The surface that the binder covered was a helical face of a type II toxin-antitoxin system RelE/ParE family toxin from unclassified Devosia. There, a tryptophan and several other nonpolar side chains lay among arginines and an aspartate.

Target sequence: MPLSVRHTNAARRDLRSIWSFIASDNPTAADGQMRRIAESVRHLASTPQMGRARDDLAPRLRSFPIGRYLVFFDFDATTLRVVRVIDSARHISSETFD

Starting minibinder, 79 residues: QKKKLKNKEEILEVLIEFYLDWLDDISEEAKKNKKLSKENKRILKLMLEQFESEFALPLEENIEPAKKFIKKFKELLKQ

Backbone model:
Amino acid sequence: MPLSVRHTNAARRDLRSIWSFIASDNPTAADGQMRRIAESVRHLASTPQMGRARDDLAPRLRSFPIGRYLVFFDFDATTLRVVRVIDSARHISSETFD
Amino acid sequence: QKKKLKNKEEILEVLIEFYLDWLDDISEEAKKNKKLSKENKRILKLMLEQFESEFALPLEENIEPAKKFIKKFKELLKQ
Repeated sequence: MPLSVRHTNAARRDLRSIWSFIASDNPTAADGQMRRIAESVRHLASTPQMGRARDDLAPRLRSFPIGRYLVFFDFDATTLRVVRVIDSARHISSETFD
Repeated sequence: QKKKLKNKEEILEVLIEFYLDWLDDISEEAKKNKKLSKENKRILKLMLEQFESEFALPLEENIEPAKKFIKKFKELLKQ
């Protein structure tokens, strides 16, 4: 019984920025990256405990690496909410999740 | 064989949802601003080129959701 997946507006903007950046050089690779992220999020929706706890950044937040990106999410009994998708090389602090 | 076709449809659905969600926002922004921004026009052209390239190749069966997205992209670009 996988959780239903939702994305915050910030996560939607993150995904669009990632697609735009890659698609400037290689639109096929941009689509491939979207598929990899979506597939990993579907796996997280089945087993959200796979995500590393990140209460240091925000209450109940978890992260999971997908290639060079980190997916940040939280979840409840029915829903996995994708909060952000961020290049792991970028600076990430609690202000990122305000 | 059926498994492979089902997986391709699932991948298409993931991409279609991503594109549709973005197209809806682009459309709303264009209505609010009464024009399609230069950046959004560039994004739409990239999407259309990729969508036609990836999903326009002949397959043994017709992919209806891809046809709908190509039609919508072209309508938005006419503006």

The binder met this face with its first two helices. Each design was made from, and compared with, the best one so far, called the template. All structures, and every gain or loss in binding, came from computation and were not checked by experiment.

## Design 1: D25Q and I43L

The design carrying D25Q and I43L was predicted to bind better than the start and became the template. On helix 1, position 25 traded a salt bridge with target R12 for packing against R12 and R16. On helix 2, I43 had only grazed target W19 and S20, whereas leucine settled against both and against R16. Broader packing may explain the gain, although neither change was isolated.

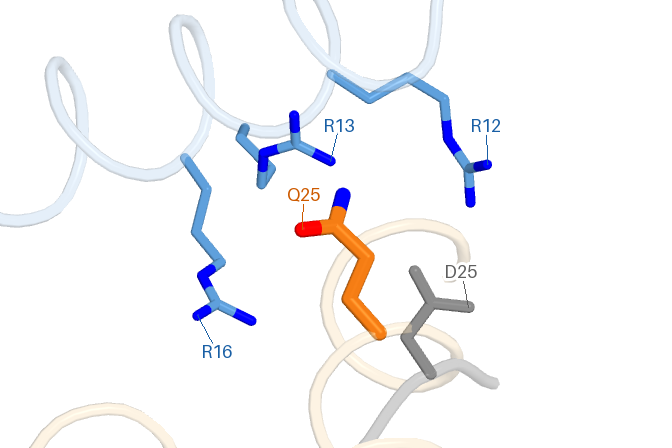
D25Q, with the old side chain in gray, the new one in orange, and target R12, R13 and R16 in blue. Only one of the repeated predictions is pictured each time, with dashes for its possible hydrogen bonds; a bond that most other predictions lack is treated as absent in the text.

## Design 2: F18L and M47W

With F18L and M47W, the design scored far below the template. No reliable binding pose emerged. F18 had covered target L15, M34 and A38, and M47 had rested on target W19, so one site may have been underfilled or the other crowded.

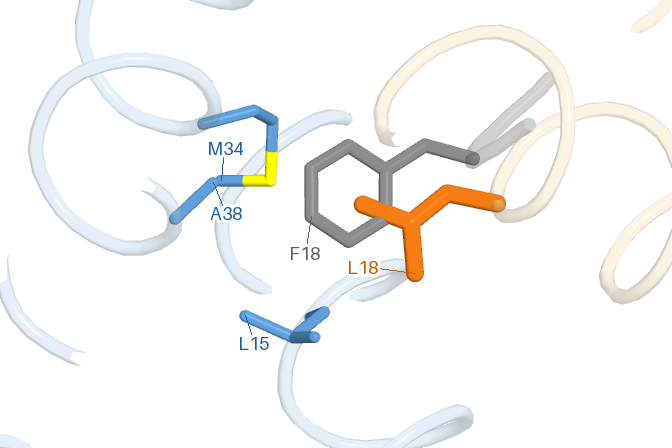
F18L beside target L15, M34 and A38.

## Design 3: M47L and Q50M

The helix 2 pair M47L and Q50M was predicted to bind far worse. L47 still touched target W19, but methionine could not replace the hydrogen bonds from Q50 to target T28 and D31. Their loss is a plausible cause, and new polar contacts with target R42 did not compensate.

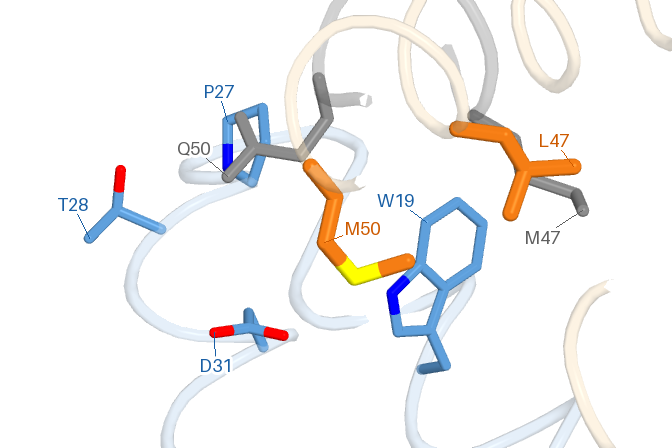
Q50M and M47L with target W19, P27, T28 and D31.

## Design 4: D21Q and Q50G

Combining D21Q with Q50G put the design far below the template. The binder could not be placed with confidence. The changes removed both the charge that had paired with target R12 and the amide that had bonded to target T28 and D31, and either loss could have mattered.

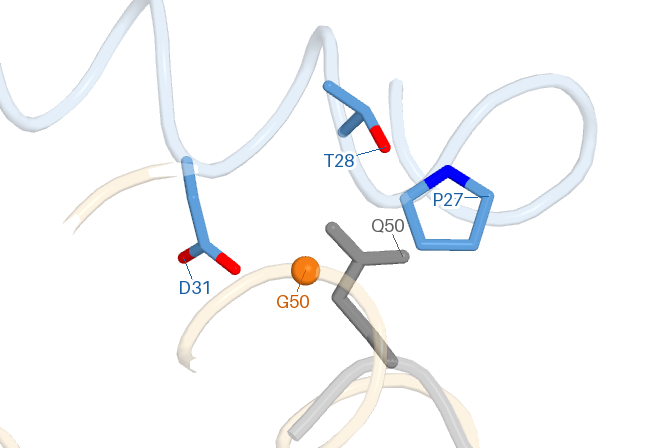
Q50G near target P27, T28 and D31.

## Design 5: W22D and L43Y

The design with W22D and L43Y was predicted to bind worse. Both original residues had lain against target R16 and W19. The binder now adopted another pose, with D22 paired to target R36 and Y43 against target P65, I66 and G67. A charge in place of a large ring may have disfavored the original site.

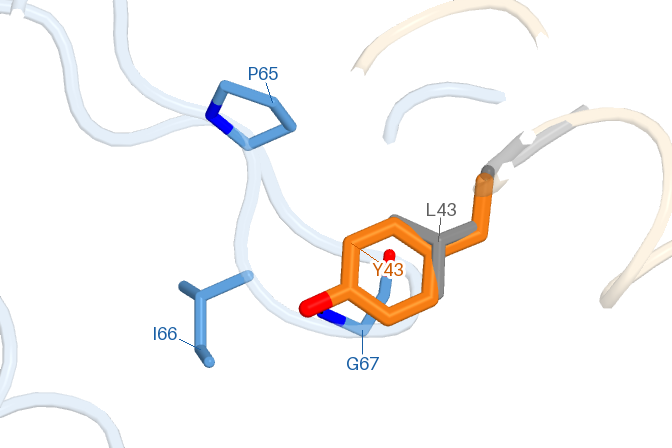
L43Y with target P65, I66 and G67, the old binder laid onto the new pose.

## Design 6: L15E and D21E

L15E and D21E, both on helix 1, together scored below the template. The pose shifted, and the glutamates formed salt bridges with target R68 and R52, respectively. Binder L15 had lain against target D31, where a glutamate would probably be repelled, and even after the move E15 sat near the like charge of target D87.

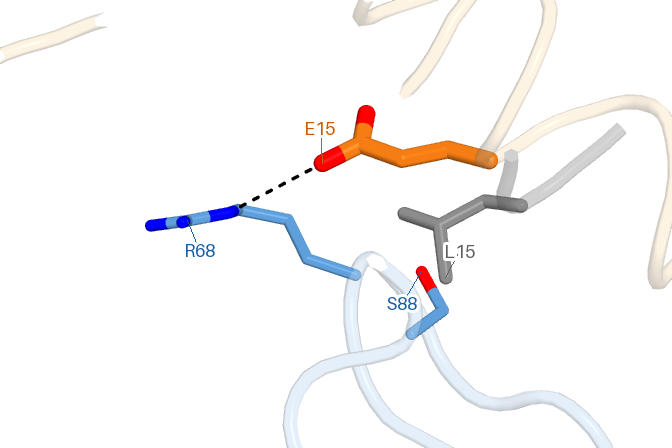
L15E with target R68 and S88, the old binder laid onto the new pose.

## Design 7: W22F

The single change W22F was predicted to bind better and was kept. Phenylalanine retained target L15, R16 and W19 but no longer reached M34, while binder Y19 gained packing against target D31. The smaller ring may have let helix 1 seat more comfortably.

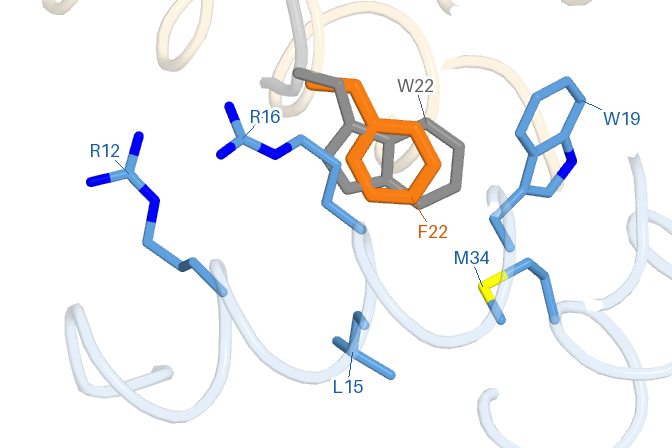
W22F among target R12, L15, R16, W19 and M34.

## Design 8: F22Y and L43F

F22Y with L43F scored far below the new template. No dependable pose was found. F22 and L43 had shared target R16 and W19, and that space may not have accommodated an added hydroxyl, a second ring, or both.

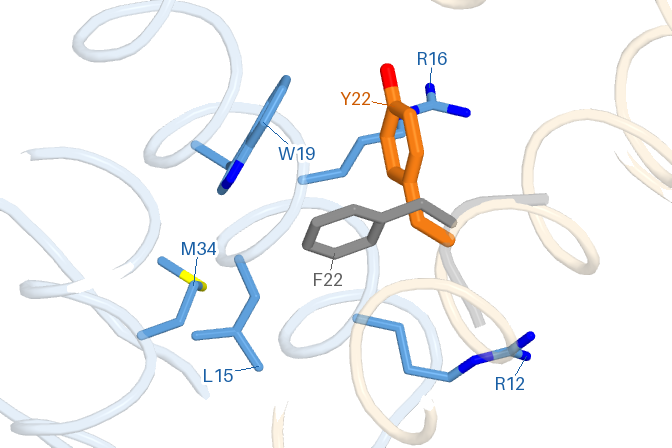
F22Y laid onto the earlier pose, with target R12, L15, R16, W19 and M34.

## Design 9: E54N

E54N scored about level with the template and was not retained. The helix 2 glutamate had only brushed target T28, whereas asparagine formed a hydrogen bond with target D31. Such a bond may gain little when it replaces bonds to water.

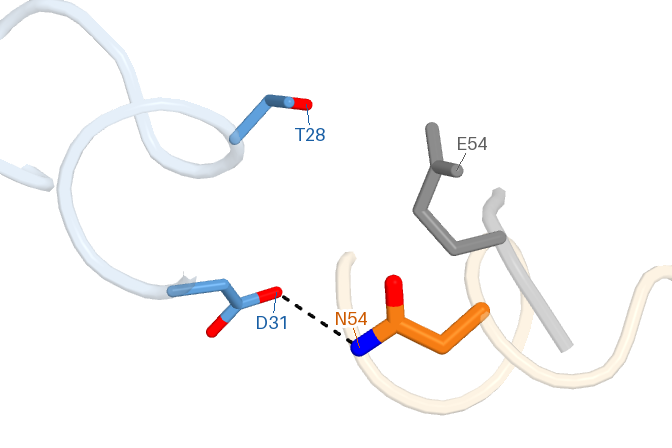
E54N near target T28 and D31.

## Design 10: L15V and F55Y

The design with L15V and F55Y was predicted to bind better and became the template. V15 stayed against target D31 but did not reach R35 as leucine had. On helix 2, F55 had lacked a lasting contact, whereas tyrosine lay against target D31 and hydrogen-bonded to it. A hydroxyl suits a carboxylate, but its contribution could not be separated from that of valine.

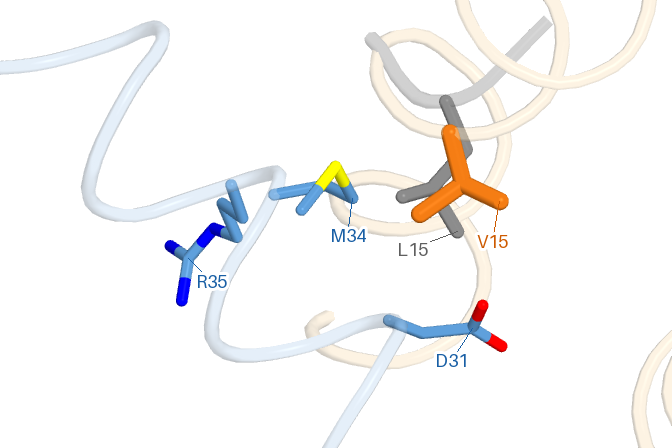
L15V beside target D31, M34 and R35.

## Design 11: N33E and M47A

N33E and M47A together scored far below the template. Position 33 had no stable target contact in either form. A47 still touched target W19, but binder Y19 lost its packing there, as did V15 on target D31 and F18 on target A38. Although F18 found new partners, shortening the methionine may have unsettled the interface.

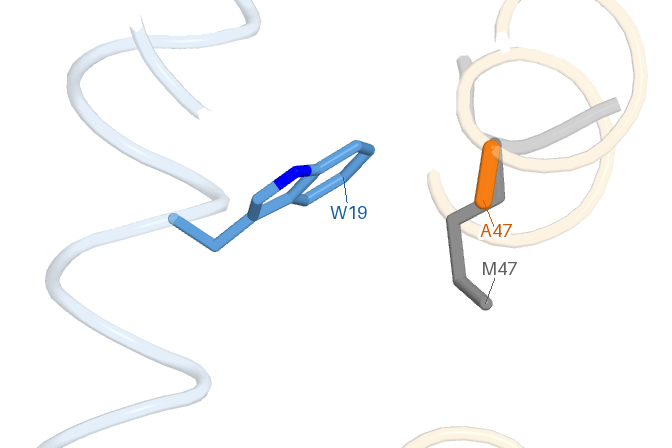
M47A beside target W19.

## Design 12: F18L

On its own, F18L was predicted to bind worse. Leucine kept target M34 but lost target L15 and A38, suggesting that the broad aromatic ring was needed to span this nonpolar patch. The steeper fall in design 2 hinted at an added cost from M47W, though the templates differed.

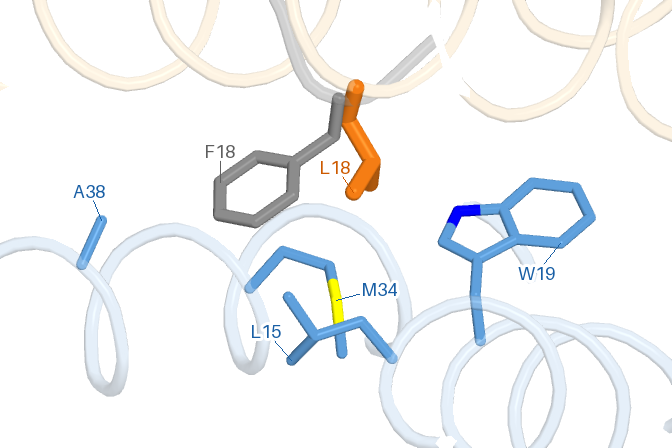
F18L with target L15, W19, M34 and A38.

## Design 13: L12D and N40L

L12D with N40L scored above the template, and both changes were carried forward. D12 on helix 1 came just within reach of target R35, while position 40 on helix 2 only skimmed target R16 before and after. Charge attraction may have helped, but these marginal contacts did not explain the gain.

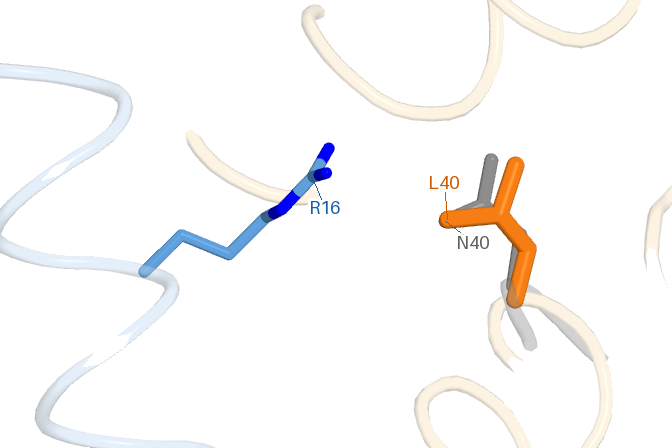
N40L near target R16.

## Design 14: L44A and L46I

The helix 2 changes L44A and L46I were predicted to make binding far worse. Position 46 moved from target W19 and A23 to P27, and binder L43 lost target R16. Position 44 had no persistent target contact, so any cost of alanine there may have come through weaker support of the binder's fold.

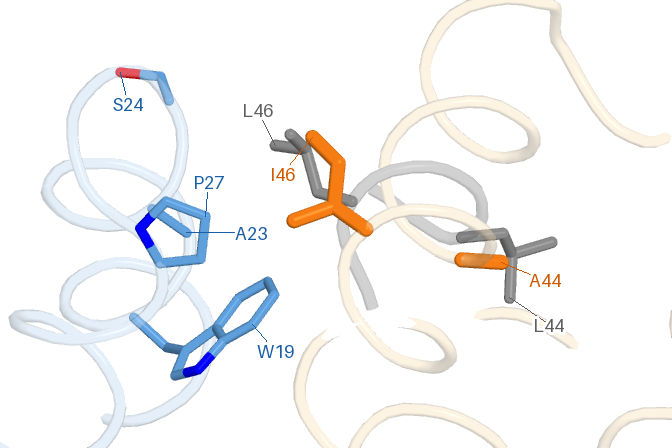
L46I and L44A with target W19, A23, S24 and P27.

## Design 15: I11Q and M47A

Pairing I11Q with M47A gave a design that scored far below the template. On helix 1, position 11 exchanged packing against target R35 for a backbone hydrogen bond to it. A47 remained on target W19 but offered much less surface than methionine. Lost nonpolar contact at either position could have been responsible.

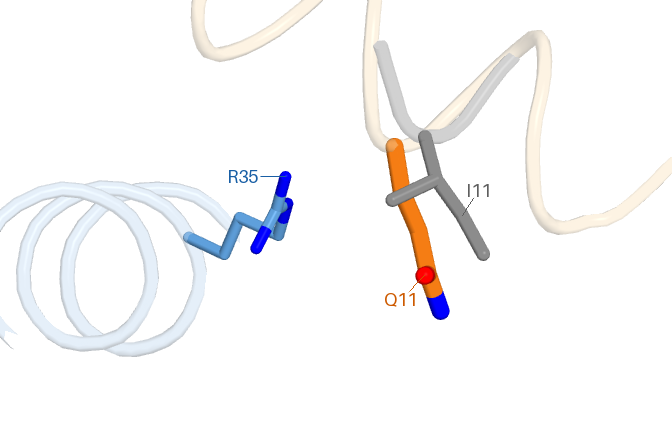
I11Q beside target R35.

## Design 16: L46I and E54N

With L46I and E54N, the design was predicted to bind worse. I46 kept target W19 and swapped A23 for P27, while position 54 had no regular target partner before or after. The contacts offered no clear cause.

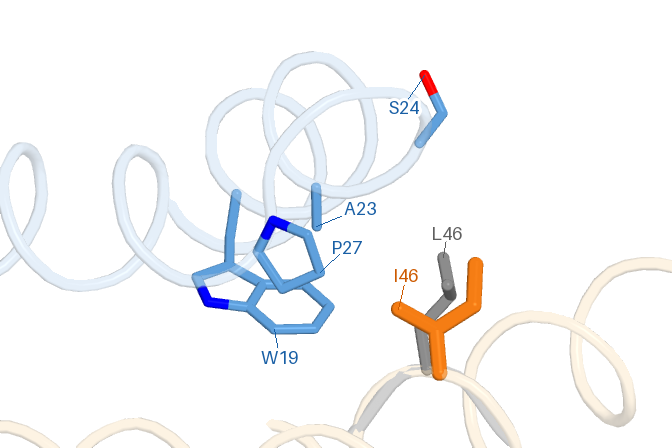
L46I with target W19, A23, S24 and P27.

## Design 17: E39D and L46I

E39D with L46I scored about the same as the template, which stayed in place. Position 39 did not engage the target, and I46 again lay against target W19 and P27. Isoleucine therefore seemed tolerable, and the losses in designs 14 and 16 may have arisen from the accompanying changes or from the combinations.

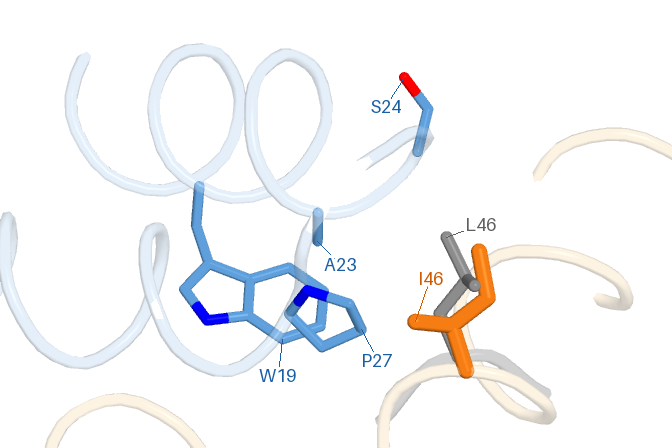
L46I alongside target W19, A23, S24 and P27.

## Design 18: M47A and F51V

The design with M47A and F51V was predicted to bind far worse. A47 still met target W19, but binder L46 lost it, L43 lost target R16, and F18 lost target A38. Position 51 had no sustained target contact. Removing bulk from helix 2 may have loosened the surrounding packing, which a new hydrogen bond from Q25 to target R16 did not offset.

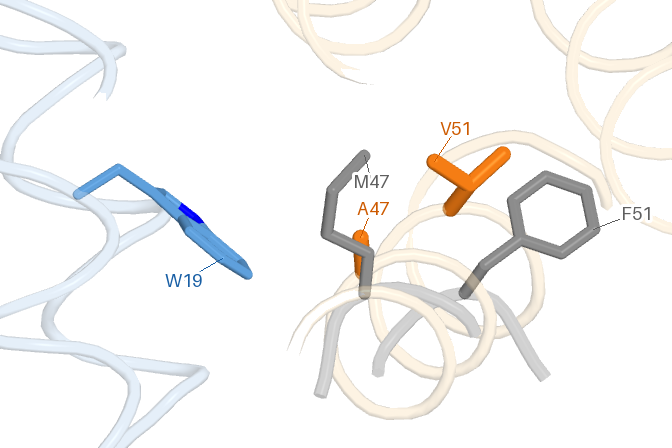
M47A and F51V with target W19.

## The resulting interface

The best overall was design 13, which carried L12D, L15V, W22F, D25Q, N40L, I43L and F55Y. It was predicted to bind far better than the start, and its interface was modelled with confidence.

Final sequence: QKKKLKNKEEIDEVVIEFYLDFLDQISEEAKKNKKLSKELKRLLKLMLEQFESEYALPLEENIEPAKKFIKKFKELLKQ

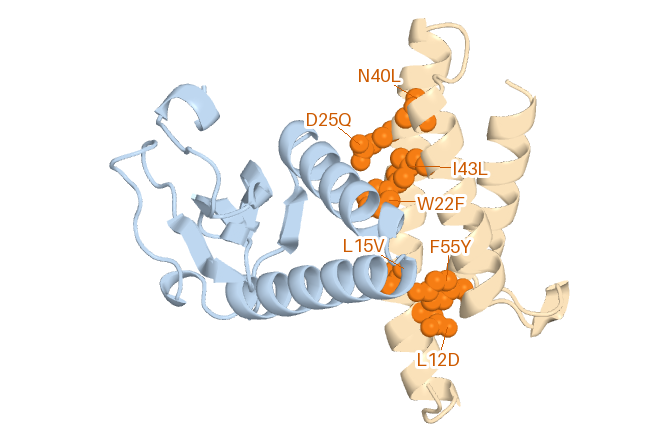
The final complex, with the target in pale blue, the binder in pale orange, and side chains that differ from the start as orange spheres.

The predictions favored a binder that surrounded target W19 with nonpolar surface, supplied by Y19, F22, L43, L46 and M47, and that spanned target L15, M34 and A38 with F18. Size mattered in both directions, since phenylalanine scored above leucine at position 18 and above tryptophan at position 22. Every design that replaced M47 scored far lower, although each also carried a second change.

Around this core, the favored arrangement offered target D31 neutral hydrogen-bond donors from Y19, Q50 and Y55. It met the target's arginines with both charge and packing: D21 paired with R12 and E29 with R16, Q25 lay against both, and I11, V14 and V15 rested on R35. The predictions argued against shrinking F18 and, on the less certain evidence of paired changes, against removing the Q50 amide, placing acids at binder positions 15 or 22, putting aromatic rings at 43, or cutting L44 or M47 back to alanine.